Student: Which surface of the target does this binder cover?

Tutor: It lies along a mostly helical face of the flagellar export protein FliJ from Hyphomonas, where hydrophobic side chains run between charged ones. Every structure and every effect on binding discussed here is computed, not measured.

Student: The target sequence is: MLKADQTLSRIVALKRQKAEQSLALMQASLRQSREKLVELETELARANDIGLDFEMLKLANQNGHIRRMLHDMERVRGEIAIIEGRLEDAREALKQILMSEDELSRINVARRSA

The starting design, a 74-residue minibinder, is: MSAAERQKVKDDIEFARDAIKDYKTFKKVTKWEKAAAAKGDGKEVKRLERVIELIDKAIEKLEEKEEELLEMLA

In silico complex, binder last:
């Protein structure tokens, strides 16, 4: 393998490693945001099921707690949508890197056979 | 019924109506999430069906309370 080919292969391998790390971070962030959404939905939905009477619900909803939780859920949904878009971009970037590695592999095999 | 007691009942009716409105908004959004999850996440669909059931119970309790309070104003 020529010295220039080794350098190019290493550069592409480093790009893949960085892309995989970025993808893993975004997947973890997506999972965390989805867990937060489930927690908010569960908490708001269960407020009345746990035996709260009307007076306790009034106390629990001081300063518009129900509306604030609905707003927080909308914010988290927006964050999830952003992360999902970034994940799609990261997957496409990784796809391009893998195609580059496959092309380098074919070039290196062809040179050895010659 | 005293003026203070009547005003308290009116305030309670306002609270019930506002809370019902908020829970109906929650139900609408949760139904949209359920429709999106139906594409292939059956566990998520079941979770969201349970959330909707809890929302409906909350709305029912609040509507019953609202009716009771309105009868007190007669």
């Amino acid at each position: 393998m020529l010295k220039a080919d080794q350098t190019l292969s290493r550069i592409v391998a480093l790009k893949r490693q960085k892309a995989e790390q970025s993808l893993a971070l975004m997947q973890a962030s997506l999972r965390q945001s989805r867990e937060k959404l489930v927690e908010l939905e569960t908490e708001l939905a269960r407020a009345n099921d746990i035996g709260l009477d009307f007076e306790m619900l009034k106390l629990a909803n001081q300063n518009g707690h129900i509306r604030r939780m609905l707003h927080d859920m909308e914010r988290v949904r927006g964050e999830i949508a952003i992360i999902e878009g970034r994940l799609e971009d990261a997957r496409e970037a990784l796809k391009q890197i893998l195609m580059s590695e496959d092309e380098l592999s074919r070039i290196n095999v062809a040179r050895r056979s010659a | 019924m005293s003026a203070a007691e009547r005003q308290k009942v009116k305030d309670d009716i306002e609270f019930a109506r506002d809370a019902i409105k908020d829970y109906k908004t929650f139900k609408k959004v949760t139904k949209w999430e359920k429709a999106a999850a139906a594409k292939g996440d059956g566990k998520e669909v079941k979770r969201l069906e349970r959330v909707i059931e809890l929302i409906d119970k909350a709305i029912e309790k609040l509507e019953e309370k609202e009716e009771e309070l309105l009868e007190m104003l007669a």

The first candidate is V29I/E33H/L54Y. On the binder's first helix, V29 touches target R77, and E33 forms a salt bridge with R77 but sits near the like-charged target E41. On its second helix, L54 meets target A45 and D49. What happens?

Tutor: This is a better predicted binder and becomes the working design. I29 rests against target M73 and E74, H33 touches target L37 and hydrogen-bonds to E41, and Y54 meets target A45 and N48. Binder W32 also gains target R77. Trading repulsion for a hydrogen bond plausibly helps, though no single substitution can take the credit.

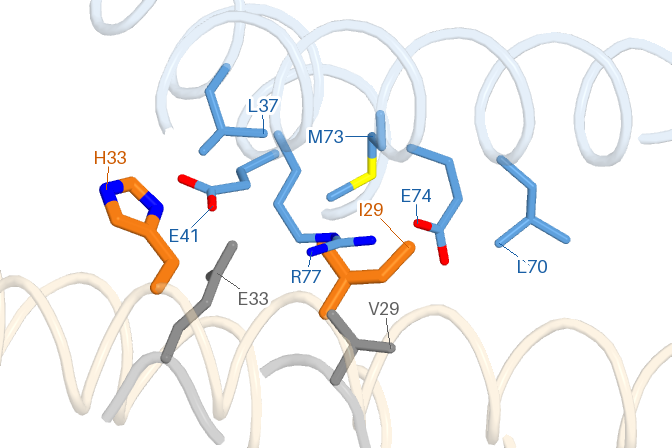
E33H and V29I, with old side chains in gray, new ones in orange, and target residues including L37, E41, M73 and R77 in blue. The close-ups each come from a single predicted structure, whose polar contacts are dashed; the description keeps to bonds found in a majority of the models.

Student: Binder Y23 now hydrogen-bonds to target N48, and binder K61 touches target L52. What about Y23V/K61Y?

Tutor: Predicted binding is about the same, so the working design stays. V23 has no steady contact, while Y61 lies against target L52, D53 and F54 and hydrogen-bonds to the F54 backbone. The gain may offset the loss.

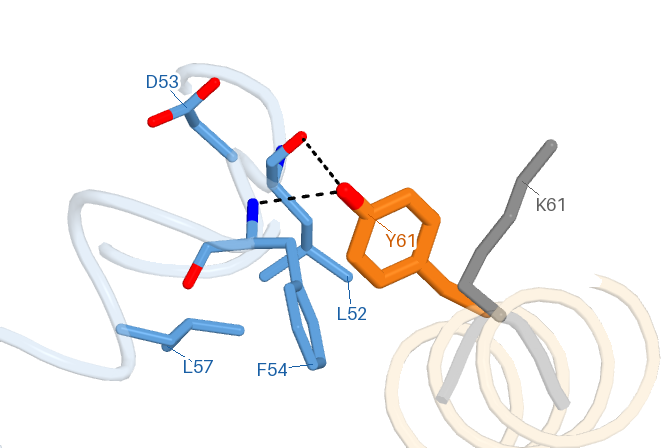
K61Y beside target L52, D53, F54 and L57.

Student: And V51L, where the valine only grazes target E41 and L44?

Tutor: It is neither a better nor a poorer predicted binder, and is not kept. Leucine settles against target E41, L44 and A45, but that extra contact brings no evident benefit.

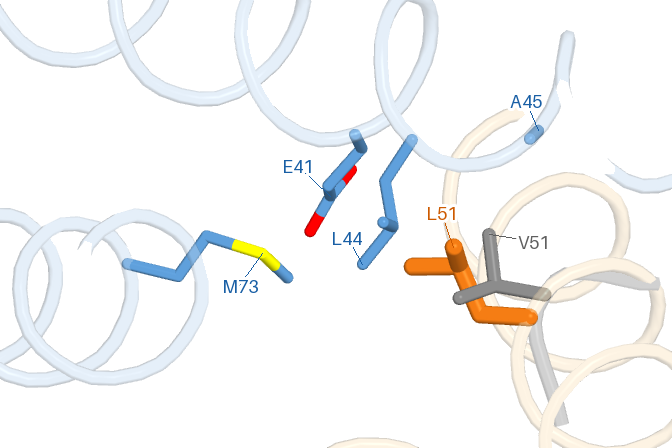
V51L near target E41, L44 and A45, with the old binder laid onto the new pose.

Student: Next is D12L/H33F/Y54L. D12 touches target F54 and forms a salt bridge with K58, close to E55. H33 meets target L37 and E41, and Y54 meets target A45 and N48.

Tutor: That makes a far poorer predicted binder, and it is dropped. No reliable pose emerges, so there are no new contacts to read. Losing both the salt bridge and the histidine's hydrogen bond may be responsible.

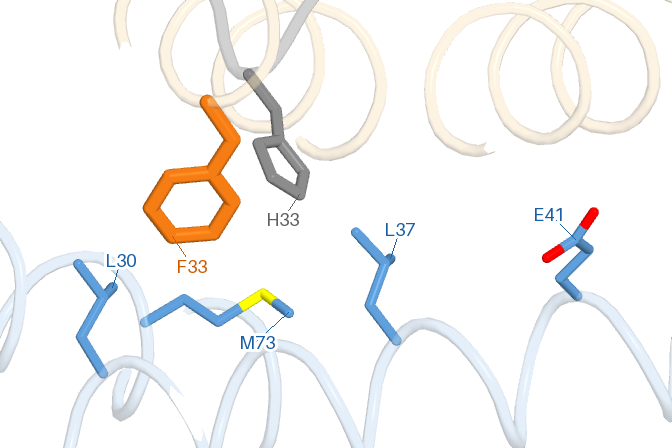
H33F among target L30, L37, E41 and M73.

Student: How does Y23E/L69F fare? Y23 has its hydrogen bond to target N48, and L69 just brushes target F54.

Tutor: It too is a much poorer predicted binder and is discarded. The binder cannot be placed with confidence. Since a candidate with valine at 23 holds level, I suspect the new charge there, or the bulk at 69, more than the missing tyrosine.

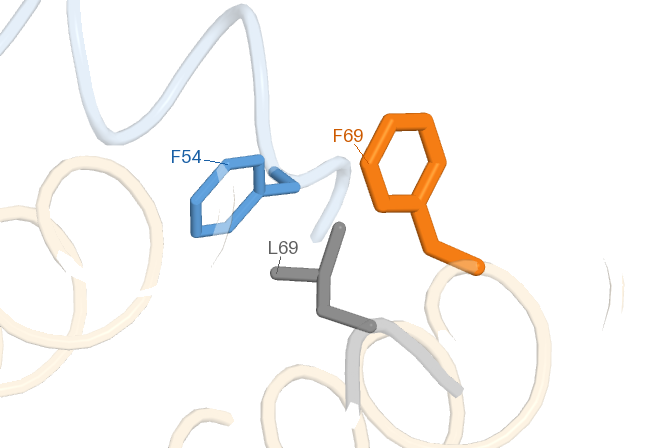
L69F near target F54, with the variant laid onto the earlier design's pose.

Student: Binder A16 makes only glancing contact with target F54. Does A16S matter?

Tutor: The prediction hardly moves, and alanine stays. Serine touches target F54 just as lightly, so its hydroxyl seems to add little.

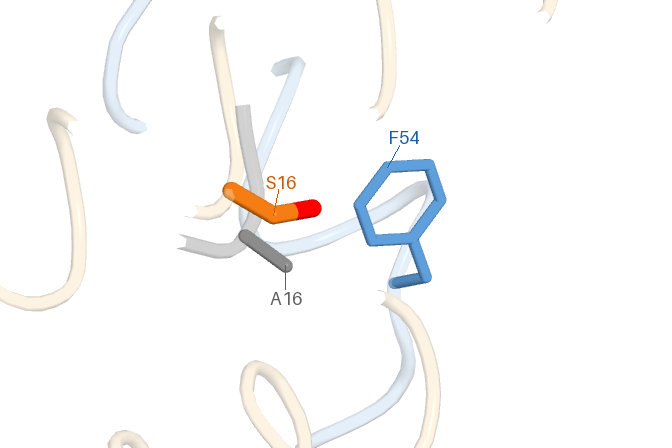
A16S beside target F54.

Student: Consider D22E/Y54F/L69G. D22 forms a salt bridge with target R67 and touches L70, Y54 meets target A45 and N48, and L69 skims target F54.

Tutor: The result is a comparable predicted binder, so nothing carries forward. E22 touches target R67 and L70 and hydrogen-bonds to N61. The new phenylalanine covers target A45, A47, N48 and L52, and G69 makes no lasting contact. A ring without the hydroxyl may suffice at 54, although opposing effects could be cancelling.

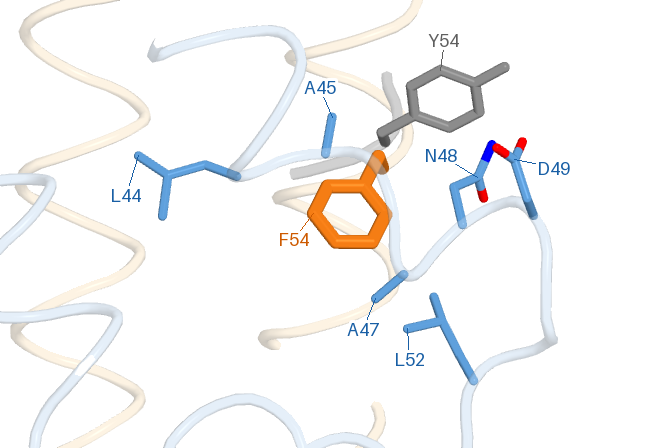
Y54F with target residues including A45, A47, N48 and L52.

Student: What of D12M/D22E/F26Q? The aspartates pair with target K58 and R67, respectively, and F26 nestles among target L44, I66, M69, L70 and M73.

Tutor: A far poorer predicted binder results, with no trustworthy pose, and it is set aside. D22E also appears in the previous, neutral candidate, so suspicion falls on losing the charge at 12 or putting polar glutamine into a hydrophobic patch.

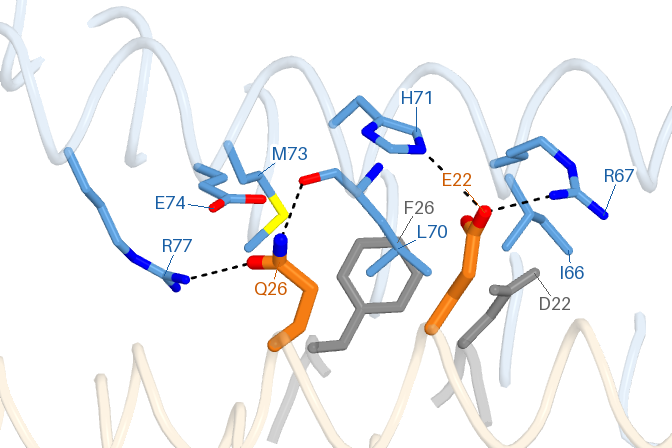
F26Q and D22E near target I66, R67, L70 and M73.

Student: Then D18Y/I29M/L62F? D18 grazes target R67, I29 rests on target M73 and E74, and L62 on target F54 and L57.

Tutor: The working design stands, because this is a much poorer predicted binder. Y18 hydrogen-bonds to target R67, and M29 and F62 keep the old partners, but the pose shifts. Binder F15 loses target F54 and L57, and binder D22 loses target L70. The larger side chains may be levering the binder out of position.

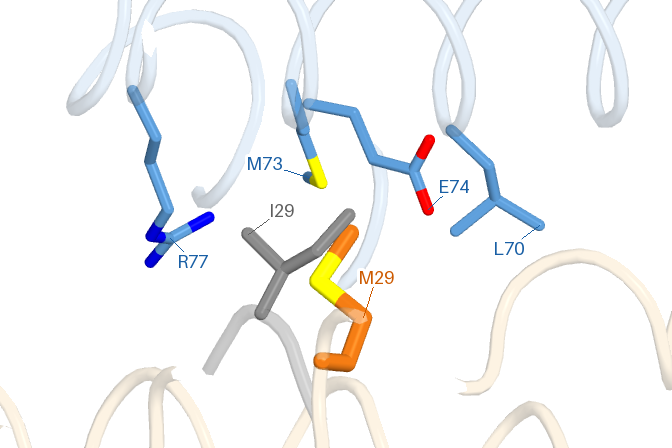
I29M beside target L70, M73, E74 and R77.

Student: Binder T30 scarcely reaches target M73. What does T30L do?

Tutor: It gives a better predicted binder, our new working design. L30 lies against target E41, and binder I29 picks up target R77. Leucine probably fills the space better than the short, polar threonine, since even a glutamate offers carbon atoms to rest against.

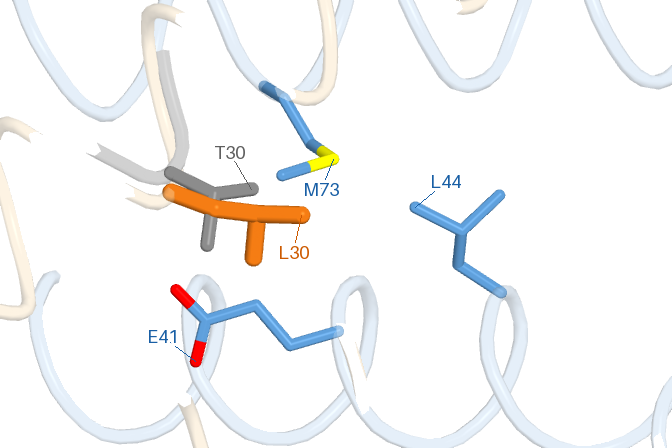
T30L with target E41, L44 and M73.

Student: V51L comes up again on this background, where the valine touches target A45. How does it do?

Tutor: Predicted binding is essentially unchanged, and valine remains. Leucine again reaches target E41, L44 and A45, which suggests that either size is acceptable here.

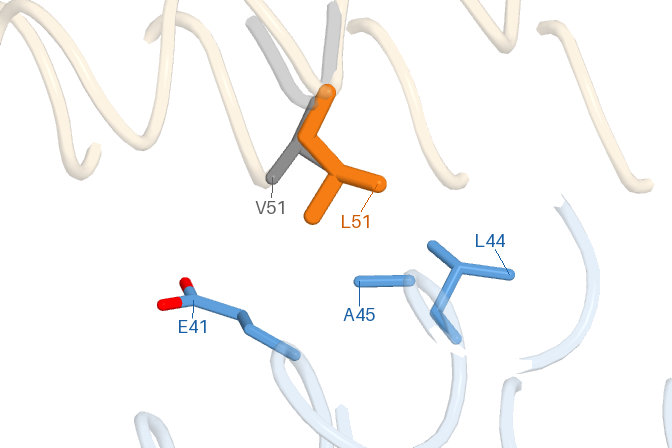
V51L beside target E41, L44 and A45.

Student: In D18E/I29M/K61R, D18 lightly touches target R67, I29 meets target M73, E74 and R77, and K61 brushes target L52. What is the verdict?

Tutor: It is a poorer predicted binder and is not adopted. E18 gains a salt bridge with target R67, M29 keeps the same partners, and R61 rests on target L52, yet binder W32 loses target I80. Both candidates carrying I29M fall back, hinting that flexible methionine fits less well than branched isoleucine, though neither isolates it.

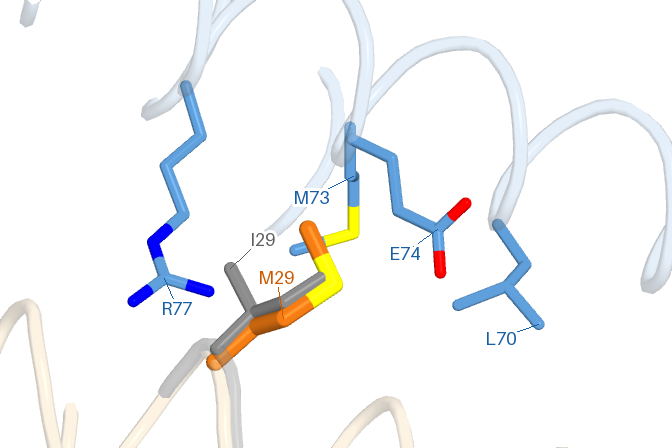
I29M near target L70, M73, E74 and R77.

Student: What about D22E/R47V? D22 pairs with target R67 and touches L70, while R47 lies on target V38 and forms a salt bridge with E41.

Tutor: This one is a far poorer predicted binder, so it goes no further. E22 keeps the bridge to target R67, and V47 touches target L37, V38 and E41 but offers no charge. The pose moves, and binder F26 loses target L44 and I66. The arginine's salt bridge may help hold the helices in register.

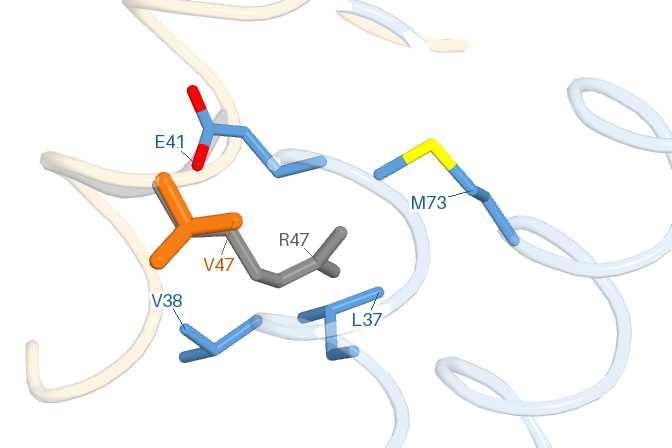
R47V near target L37, V38 and E41, with the old binder laid onto the new pose.

Student: And I29V/Y54R? I29 contacts target M73, E74 and R77, while Y54 now only skims target A45, N48 and L52.

Tutor: The pair yields a poorer predicted binder and is left behind. V29 retains only target M73, and R54 hydrogen-bonds to the backbone of target A45. Binder F26 loses target I66 and M69, and binder W32 loses target I80. Thinner hydrophobic packing may outweigh the new bond.

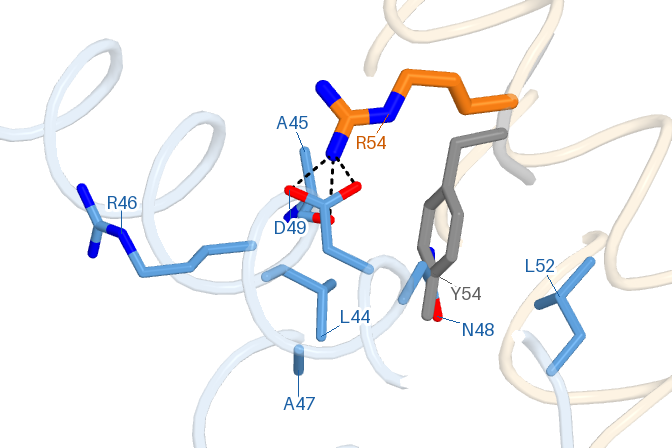
Y54R with target residues including A45, N48 and L52.

Student: Next comes T25L/F26I. T25 touches target L70, and F26 sits among target L44, I66, M69, L70 and M73.

Tutor: Here we have a better predicted binder, which becomes the working design. L25 rests on target L70, I26 keeps target L44, L70 and M73, and binder L30 gains target M73. Binder K8 also no longer sits close to the like-charged target K58. The two aliphatic side chains may fit this patch more snugly together, but their contributions cannot be separated.

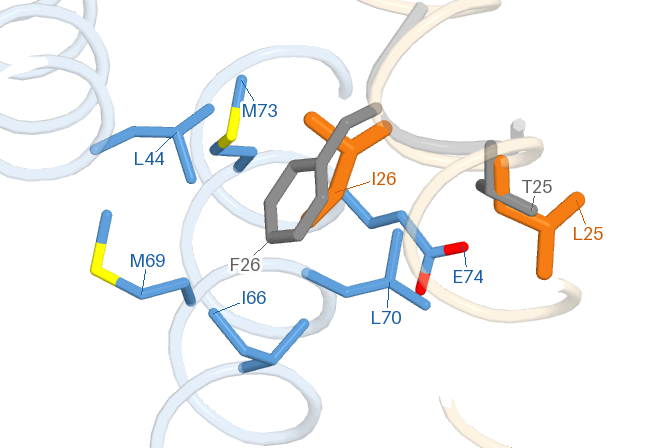
F26I and T25L beside target L44, I66, M69, L70 and M73.

Student: How about W32L/Y54W? W32 lies against target R77 and I80, and Y54 against target A47, N48 and L52.

Tutor: That is a poorer predicted binder, and neither substitution is kept. W54 holds the same partners and adds a hydrogen bond to target N48, but L32 hardly reaches target R77. Binder I29 loses target E74, and binder L30 loses target M73. Removing the broad ring at 32 seems the likelier cost.

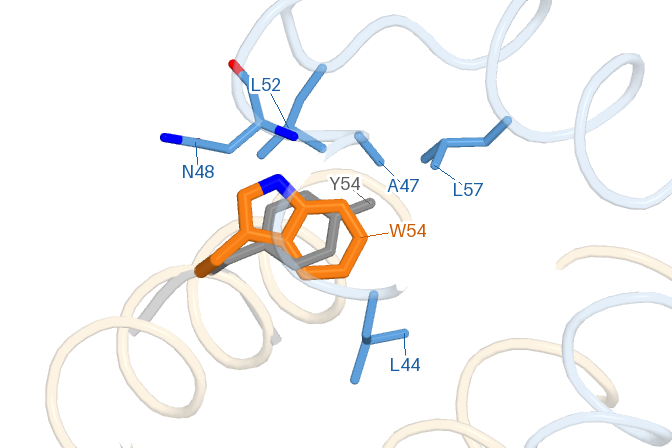
Y54W near target A47, N48 and L52.

Student: What happens with D12Y/E44N/R47A? D12 touches target F54 and pairs with K58, E44 sits near the like-charged target E41, and R47 touches target V38 and pairs with E41.

Tutor: It is a far poorer predicted binder, so the working design holds. Y12 touches target F54 and hydrogen-bonds to K58, N44 grazes target V38, and A47 has no stable contact. Giving up both salt bridges probably costs more than easing the repulsion returns.

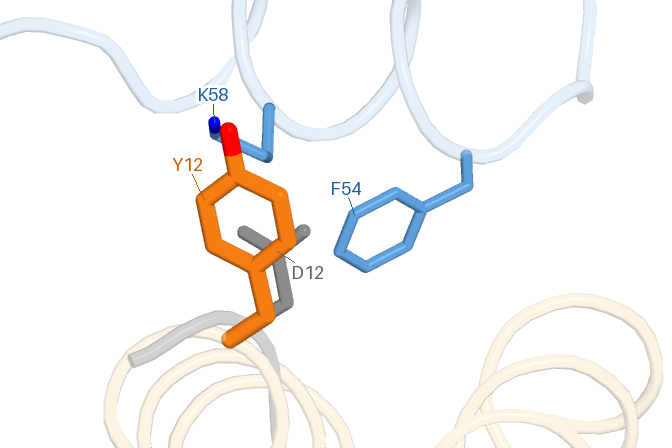
D12Y beside target F54 and K58.

Student: Which design comes out best overall?

Tutor: The one carrying T25L/F26I/I29 in place of valine, along with T30L/E33H/L54Y, which is a far better predicted binder than the start. Its sequence is: MSAAERQKVKDDIEFARDAIKDYKLIKKILKWHKAAAAKGDGKEVKRLERVIEYIDKAIEKLEEKEEELLEMLA

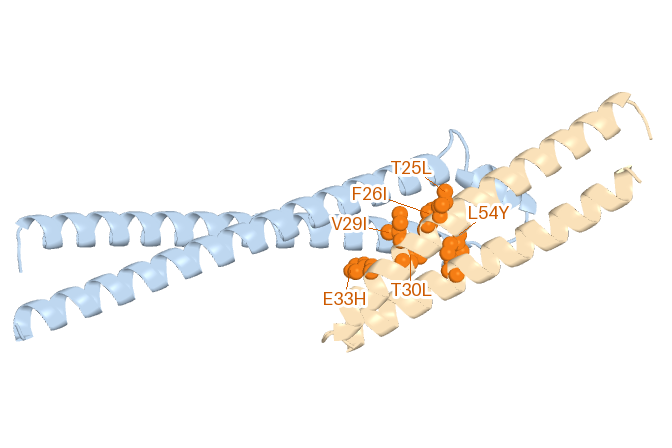
The whole final complex, with the target in pale blue, the binder in pale orange, and side chains that differ from the start as orange spheres.

Student: So what does this target want from a binder?

Tutor: The predictions favor leucine or isoleucine at binder positions 25, 26, 29 and 30, covering target L44, L70 and M73. Around that centre, they favor broad rings: W32 against target R77 and I80, and Y54 near target N48 and L52. Binder F15 and L62 cover a second hydrophobic patch at target F54 and L57.

They also favor complementary partners for the target's charges: binder D12 for K58, an acid at binder position 22 for R67, and binder R47 with the hydrogen-bonding H33 for E41. Modest changes at binder positions 16 and 51 make little difference.

They argue against stripping the charge from binder positions 12 or 47, placing an acid at 23 or a polar group at 26, shrinking W32, or replacing I29 with valine or methionine. Those warnings are inferences from grouped substitutions, and among the gains only T30L stands alone. An added hydrogen bond is not enough to improve predicted binding when the surrounding packing loosens.